A nanobody on the acidic face of a bacterial carrier domain

The target is a carrier domain-containing protein from an Acidobacteriota bacterium, and the chain considered here may be only one domain of it. Carrier domains are small helical proteins that hold the intermediates of a biosynthetic pathway on a flexible arm.

Target sequence: MSSIEMVEDIKRLIIELKPEVAGKVNDEARLQSEIGLTSVEIIDLVIAAEDEFEIEIPDDDTGELMDATVLDLALRVKSLISV

The binder is a nanobody, a single antibody domain that usually grips its target with three loops. Residues in both chains are counted sequentially from the first one shown.

Starting design: QVQLQESGGGLVAAGGSLRLSCAASGNVSNIGIMGWYRQAPGKERELVASISRSGRTYYADSVKGRFTISRDNAKNTVYLAMASLKPEDTAVYYCAALGRRNILGARSYPEAYAYWGQGTQVTVSS

Predicted structure:
């Protein structure tokens, strides 16, 4: 799966799970400060990604992902699938 | 289409321990996060603990350090190990499950849970 395909899958997942933020979702948008997800919602997004892609995102990574971009999250998820 | 069945409740002295189990049956592939709520007489249901399919846990502050949630995905069963029990822990404990692909924030919102058990009574005597 390419990085481009993963970014599109992550955007689709965010929009599916919180449709009201669809207009704010793009590759470079920050999850908390720009899309407006709360810390609780970002942890729920992490859980959804772990379930969708059958991966485990380390706790250290979740702290770093809290206000990362959509692209940052997608690249992290992609790196964990190949491991 | 999913049924949740609790077991392991009962009467225990303060400081004691209990282990609750919740077995899921039916269309278990639809289950995402599982967890435990409790409801004391005259109070609202409150989230006690939850666990994702990957094992990511949450605990209410009132039980942190005393309760441990775990999950066996092969058996579709979630467990709540309760230690250092207090009279304030007396409640009906409900197993609950979210469907997969739930809205963000749903984990802490009881109305989002699609599946509920019948409840098991835990009574802690002083």
């Amino acid at each position: 799966m390419s990085s481009i395909e993963m970014v599109e899958d992550i955007k689709r997942l965010i929009i599916e799970l919180k449709p009201e933020v669809a207009g704010k979702v793009n590759d470079e948008a920050r999850l908390q400060s720009e899309i407006g997800l709360t810390s609780v919602e970002i942890i729920d997004l992490v859980i959804a990604a772990e379930d969708e892609f059958e991966i485990e995102i380390p706790d250290d990574d979740t702290g770093e992902l809290m206000d990362a971009t959509v692209l940052d999250l997608a690249l992290r998820v992609k790196s964990l699938i190949s491991v | 289409q999913v049924q949740l069945q609790e077991s392991g409740g009962g009467l225990v002295a303060a400081g004691g321990s209990l282990r609750l189990s919740c077995a899921a049956s039916g269309n278990v592939s639809n289950i995402g996060i599982m967890g435990w709520y409790r409801q004391a007489p005259g109070k609202e249901r409150e989230l006690v603990a939850s666990i994702s399919r990957s094992g990511r846990t949450y605990y209410a502050d009132s039980v942190k350090g005393r309760f441990t949630i775990s999950r066996d995905n092969a058996k579709n069963t979630v467990y709540l190990a309760m230690a250092s029990l207090k009279p304030e822990d007396t409640a009906v404990y409900y197993c609950a499950a979210l469907g997969r692909r739930n809205i963000l924030g749903a984990r802490s919102y009881p109305e989002a849970y699609a599946y509920w058990g019948q409840g098991t009574q835990v009574t802690v005597s002083s």

Every structure here is computed rather than measured, and a change in binding means a change in how favorably a structure prediction model rates the interface of that variant.

In the starting model, the nanobody sits over a strongly acidic patch of the target with a greasy seam through it. Ile33 in the first loop and Ser52 in the second both rest against the target's Ile47. Also in the second loop, Ser54 hydrogen-bonds to Glu50, while Arg56 lies along Ile47, forms salt bridges with Glu50 and Asp59, and hydrogen-bonds to the backbone of Ile57. In the third loop, Arg101 pairs with Glu16 and Glu52 and touches Leu13. Leu104 fills a pocket lined by Leu17, Lys18, Leu37, Glu41, Asp44 and Leu45, and shares a backbone-to-backbone hydrogen bond with Leu17. The backbone of Gly105 hydrogen-bonds to Asp44, which also forms a salt bridge with Arg107.

The first round swaps isoleucine 103 to leucine in the third loop, where the isoleucine makes only marginal contact with the target's Leu17. The variant is a poorer predicted binder, and the starting design remains the working design. The model gives no reliable placement for the new side chain. Leucine is as greasy as isoleucine and differs mainly in shape, so the contacts do not explain the drop.

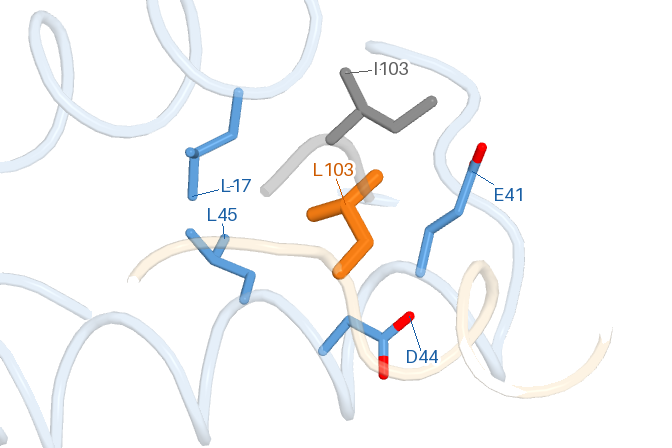
Isoleucine 103 to leucine, with the old side chain in gray, the new one in orange and the target's Leu17, Glu41, Asp44 and Leu45 in blue, the variant laid onto the earlier pose. Here and below, any dashes link polar atoms that lie close in one sampled model; a bond that most other predictions lack is treated as absent in the text.

The second round makes two swaps: arginine 56 to tryptophan and isoleucine 103 to valine. Arg56 is the second-loop residue that touches Ile47, pairs with Glu50 and Asp59, and reaches the backbone of Ile57; Ile103 only grazes Leu17. Together the swaps are predicted to bind worse, and neither is kept. No trustworthy contacts can be read for either new residue. Tryptophan could still lie against Ile47 but has no charge to offer the two acids, which may be part of the cost, though the pair cannot be separated here.

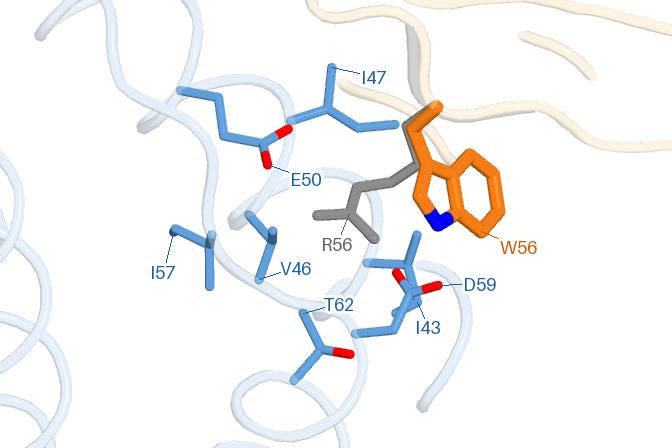
Arginine 56 to tryptophan, laid onto the earlier pose, near the target's Ile47, Glu50, Ile57 and Asp59.

In the third round, arginine 56 to phenylalanine is joined by arginine 107 to isoleucine. The first residue has the contacts just described, and the second forms a salt bridge with Asp44. This double variant underperforms the working design in silico, which stays unchanged, and its interface is too uncertain to read. Both swaps remove a positive charge that faces target acids, a likely reason for the loss, but how much each contributes is unknown.

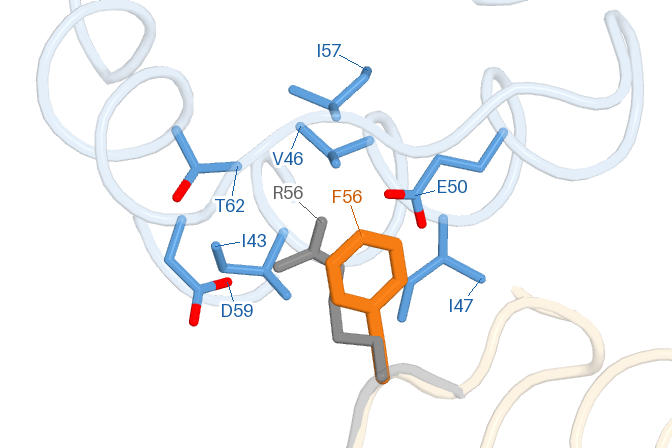
Arginine 56 to phenylalanine, laid onto the earlier pose, near the target's Ile47, Glu50, Ile57 and Asp59.

Round four tests arginine 56 to phenylalanine alone, with Arg107 left in place. Predicted affinity decreases again, and Arg56 stays. With nothing else altered, the fall belongs to this swap. The model settles on no clear position for Phe56, and the probable reason is that a neutral ring cannot replace the salt bridges to Glu50 and Asp59.

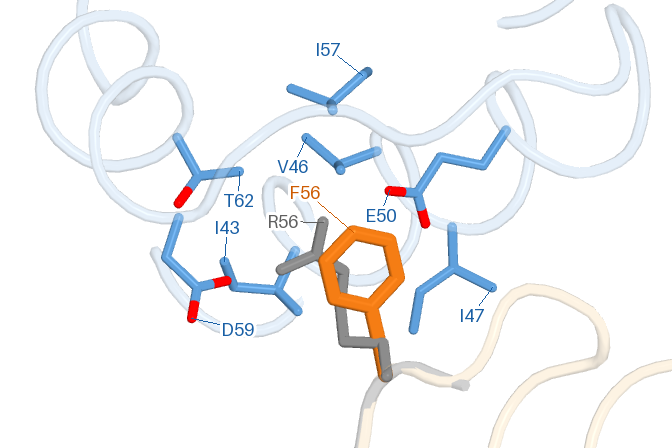
Arginine 56 to phenylalanine as a single swap, laid onto the earlier pose, with the target's Ile47, Glu50, Ile57 and Asp59.

Round five turns to the neighboring serine 54, swapped to lysine. The serine is small and neutral, and it touches the target only at Glu50, with a hydrogen bond. The lysine variant is a better predicted binder and becomes the working design. Lys54 lies against Glu50, Glu54 and Glu56 and forms a salt bridge with Glu54. The binder's Arg53 also gains contacts, touching Asp51 and pairing with Glu54. A long, positively charged side chain plausibly suits this cluster of acids better than a short neutral one.

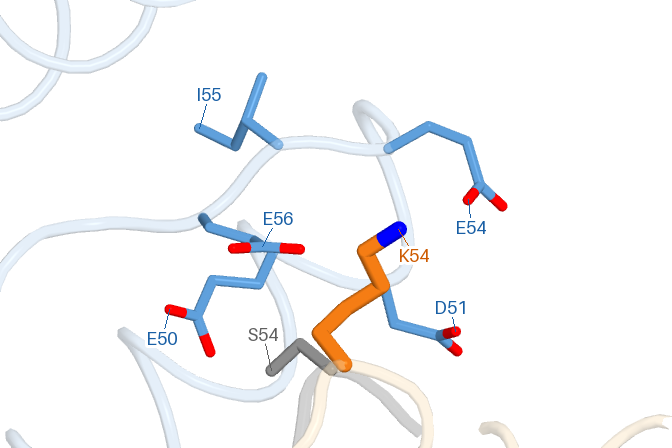
Serine 54 to lysine beside the target's Glu50, Asp51, Glu54 and Glu56.

With Lys54 in place, round six returns to arginine 56 to phenylalanine. Arg56 still holds Ile47, Glu50, Asp59 and the backbone of Ile57. This time the variant is predicted to bind far worse, and the swap is dropped. Its contacts cannot be read with confidence. The extra charge at position 54 evidently does not make up for the one removed at 56, which fits the idea that Arg56 has acidic partners of its own.

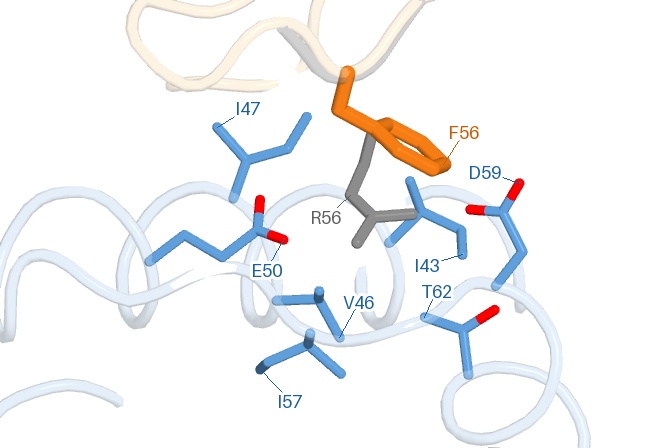
Arginine 56 to phenylalanine in the design carrying Lys54, laid onto the earlier pose, near the target's Ile47, Glu50, Ile57 and Asp59.

Round seven swaps tyrosine 58 to phenylalanine, at the end of the second loop. The tyrosine has no steady contact with the target. The change outperforms the working design in silico and is carried forward. Phe58 now lies against Ile43 and Ile47, while two contacts with Asp51 drop out: the touch from Arg53 and a salt bridge from Arg100. Phenylalanine is tyrosine without its polar hydroxyl, so it probably sits more comfortably against two isoleucines.

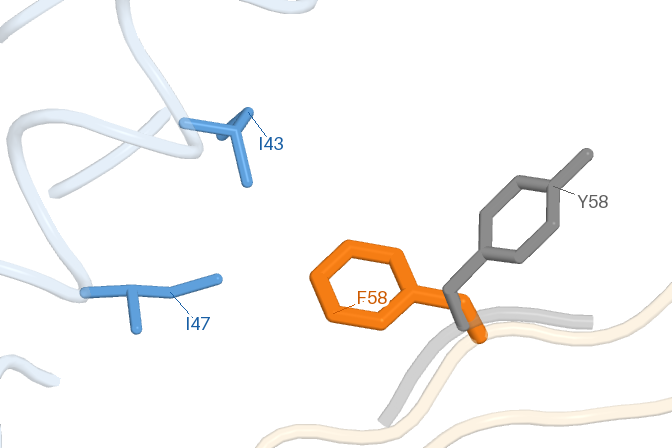
Tyrosine 58 to phenylalanine beside the target's Ile43 and Ile47.

Round eight swaps glycine 105 to serine in the third loop, where the glycine's backbone hydrogen-bonds to Asp44. Predicted affinity decreases sharply, and the glycine is retained. The serine cannot be placed with any certainty. Serine has a backbone too, so the hydrogen bond is not ruled out in principle; the added side chain may simply lack room.

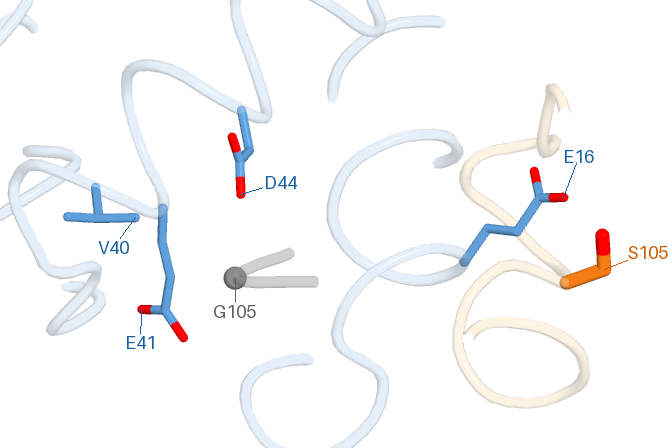
Glycine 105 to serine, laid onto the earlier pose, near the target's Glu16, Val40, Glu41 and Asp44.

Round nine puts a larger polar residue at the same position: glycine 105 to asparagine. The starting point is again that backbone hydrogen bond to Asp44. The variant is a far poorer predicted binder, and Gly105 remains. Again no dependable contacts emerge. Serine and asparagine differ in size but share the presence of a side chain, which is consistent with a tight fit here.

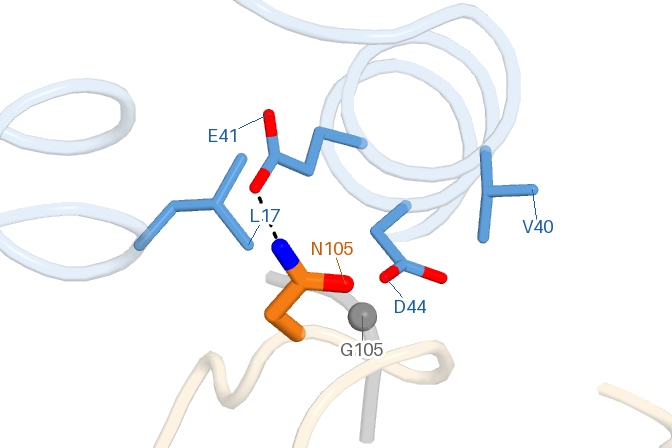
Glycine 105 to asparagine, with the target's Leu17, Val40, Glu41 and Asp44.

Round ten swaps alanine 112 to phenylalanine, late in the third loop, at a position with no steady contact with the target. The result is predicted to bind better, and Phe112 joins the working design. Yet the phenylalanine has no steady target contact either, so the gain is not explained by anything visible at the interface.

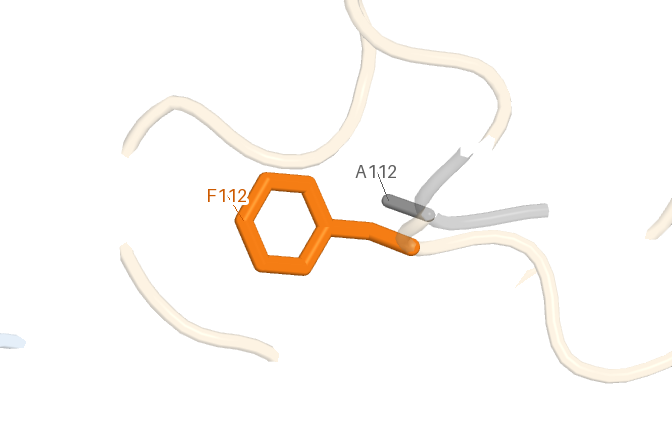
Alanine 112 to phenylalanine, with no target residue close enough to be drawn.

Round eleven swaps arginine 53 to serine in the second loop. In the working design this arginine lies against Asp51 and forms salt bridges with Asp51 and Glu54. Without it, the design is predicted to bind much worse, so the arginine stays. The contacts of Ser53 are not resolved. A short, neutral serine cannot form those salt bridges, which likely accounts for much of the loss.

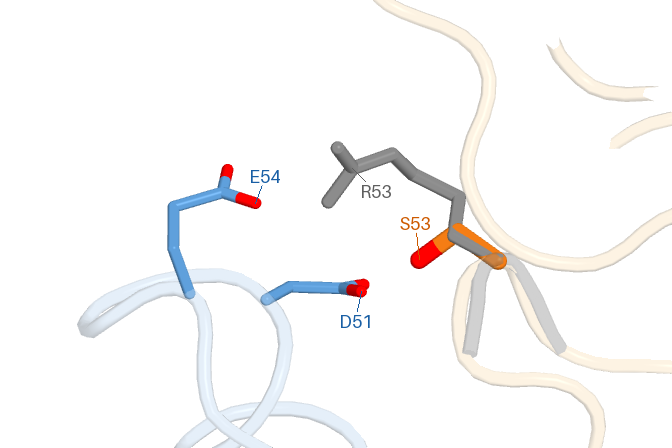
Arginine 53 to serine, laid onto the earlier pose, near the target's Asp51 and Glu54.

Round twelve swaps valine 28 to isoleucine in the first loop, away from any steady target contact. Predicted affinity is essentially unchanged, and the working design keeps its valine. The isoleucine makes no steady contact either, so a small greasy residue has replaced another where the target hardly notices.

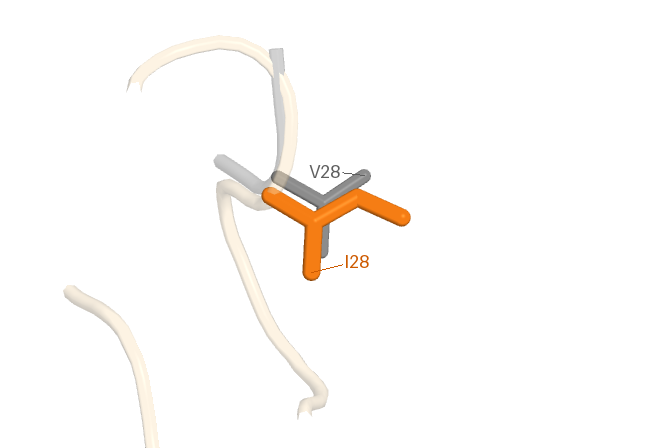
Valine 28 to isoleucine, with no target residue close enough to be drawn.

Round thirteen pairs phenylalanine 58 to valine with arginine 101 to lysine. Phe58 covers Ile43 and Ile47; Arg101 lies along Glu16 and forms salt bridges with Glu16 and Glu52. The pair underperforms by a wide margin in silico, and neither swap is kept. Neither new residue has a reliable position. Valine is smaller than phenylalanine and may cover the isoleucines less well, while lysine preserves the charge, but the result alone cannot assign the blame.

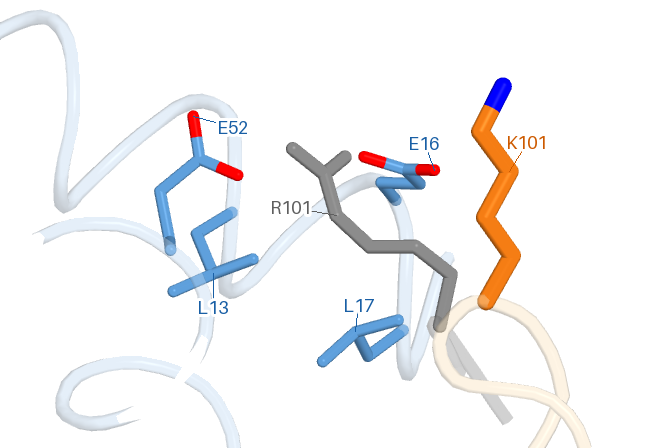
Arginine 101 to lysine, laid onto the earlier pose, near the target's Leu13, Glu16, Leu17 and Glu52.

Round fourteen uses arginine 101 to lysine again, now with isoleucine 103 to arginine. Arg101 has the contacts just given, and Ile103 still only skims Leu17. This combination is a better predicted binder, and both swaps enter the working design. Lys101 keeps the salt bridges to Glu16 and Glu52, and Arg103 forms a new one with Glu20. The added charge facing Glu20 is a plausible source of the gain, though the two swaps were not tested apart. Lysine at 101 is at least tolerable in this company.

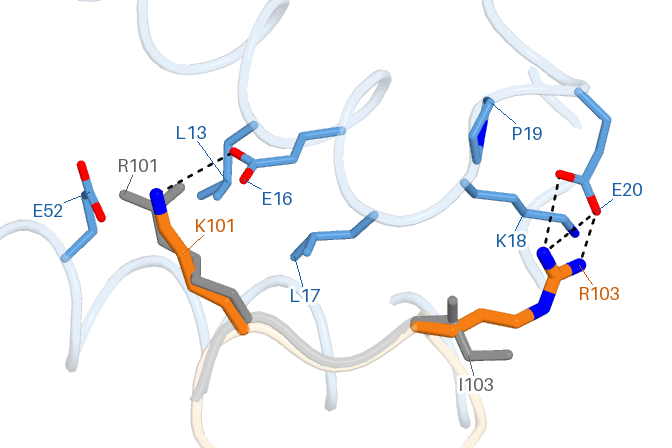
Arginine 101 to lysine and isoleucine 103 to arginine, with the target's Glu16, Leu17, Glu20 and Glu52.

Round fifteen combines arginine 56 to tyrosine with leucine 104 to asparagine. Arg56 has its familiar contacts with Ile47, Glu50, Ile57 and Asp59, and Leu104 still fills its pocket around Leu17, Leu37 and Leu45. The double variant is predicted to bind far worse, and both original residues stay. Neither replacement can be placed confidently. One swap gives up a charge and the other puts a polar group into a greasy pocket; either could hurt, and their shares are unknown.

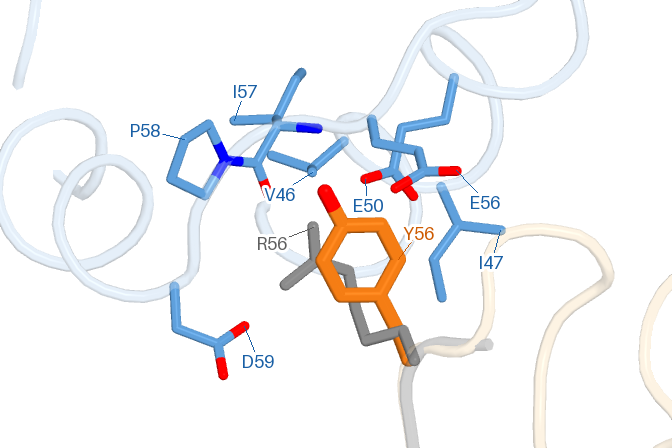
Arginine 56 to tyrosine, laid onto the earlier pose, near the target's Ile47, Glu50, Ile57 and Asp59.

Round sixteen swaps serine 52 to glycine in the second loop, where the serine rests on Ile47. Predicted affinity falls steeply, and the serine is kept. The model offers no settled interface for the variant. Glycine has no side chain to place against Ile47, a modest loss on paper that may not account for the whole drop.

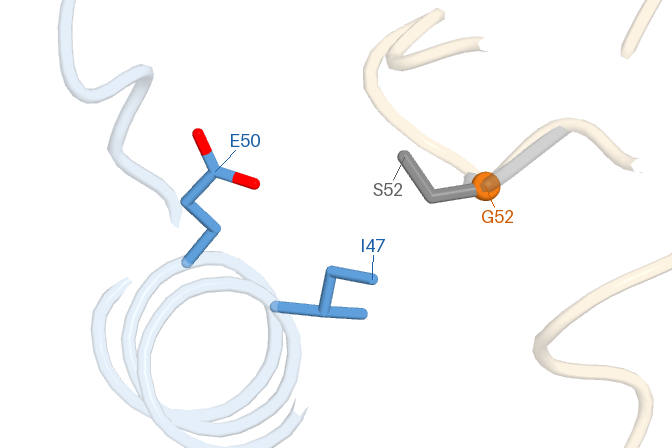
Serine 52 to glycine, laid onto the earlier pose, near the target's Ile47 and Glu50.

The best design overall is therefore the one from round fourteen, which differs from the start by Lys54, Phe58, Lys101, Arg103 and Phe112. It is a far better predicted binder than the starting design, and its modelled interface is a confident one.

Final design: QVQLQESGGGLVAAGGSLRLSCAASGNVSNIGIMGWYRQAPGKERELVASISRKGRTFYADSVKGRFTISRDNAKNTVYLAMASLKPEDTAVYYCAALGRKNRLGARSYPEFYAYWGQGTQVTVSS

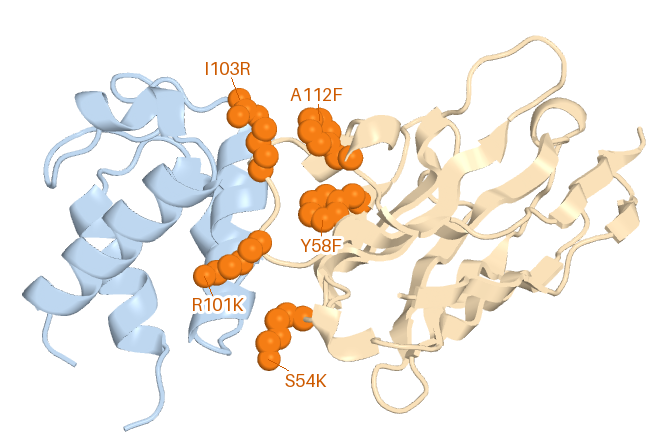
The whole final complex, with the target in pale blue, the binder in pale orange and the side chains that differ from the start as orange spheres.

What this target wants, as far as the predictions go, is positive charge arranged around a greasy center. In the second loop they favor arginine at 53 for Asp51 and Glu54, lysine rather than serine at 54, and above all arginine at 56, where phenylalanine alone loses twice and tryptophan and tyrosine fare no better in combinations. In the third loop, position 101 accepts lysine alongside Arg103, which meets Glu20; leucine at 103 does worse than isoleucine. Arg107 pairs with Asp44, but its replacement was tried only alongside another swap.

The greasy center calls for a different kind of side chain. Phenylalanine at 58 is favored over tyrosine against Ile43 and Ile47, and leucine at 104 fits its pocket, though asparagine there was tested only in a pair. Ile33 and Ser52 also meet Ile47, and removing the serine's side chain is costly. Position 105 is best left as glycine, since both side chains tried there are strongly disfavored. Phenylalanine at 112 helps for reasons the contacts do not show. The predictions therefore advise against giving up positive charge beside the target's acids, adding bulk at 105, or trimming the small contacts on Ile47.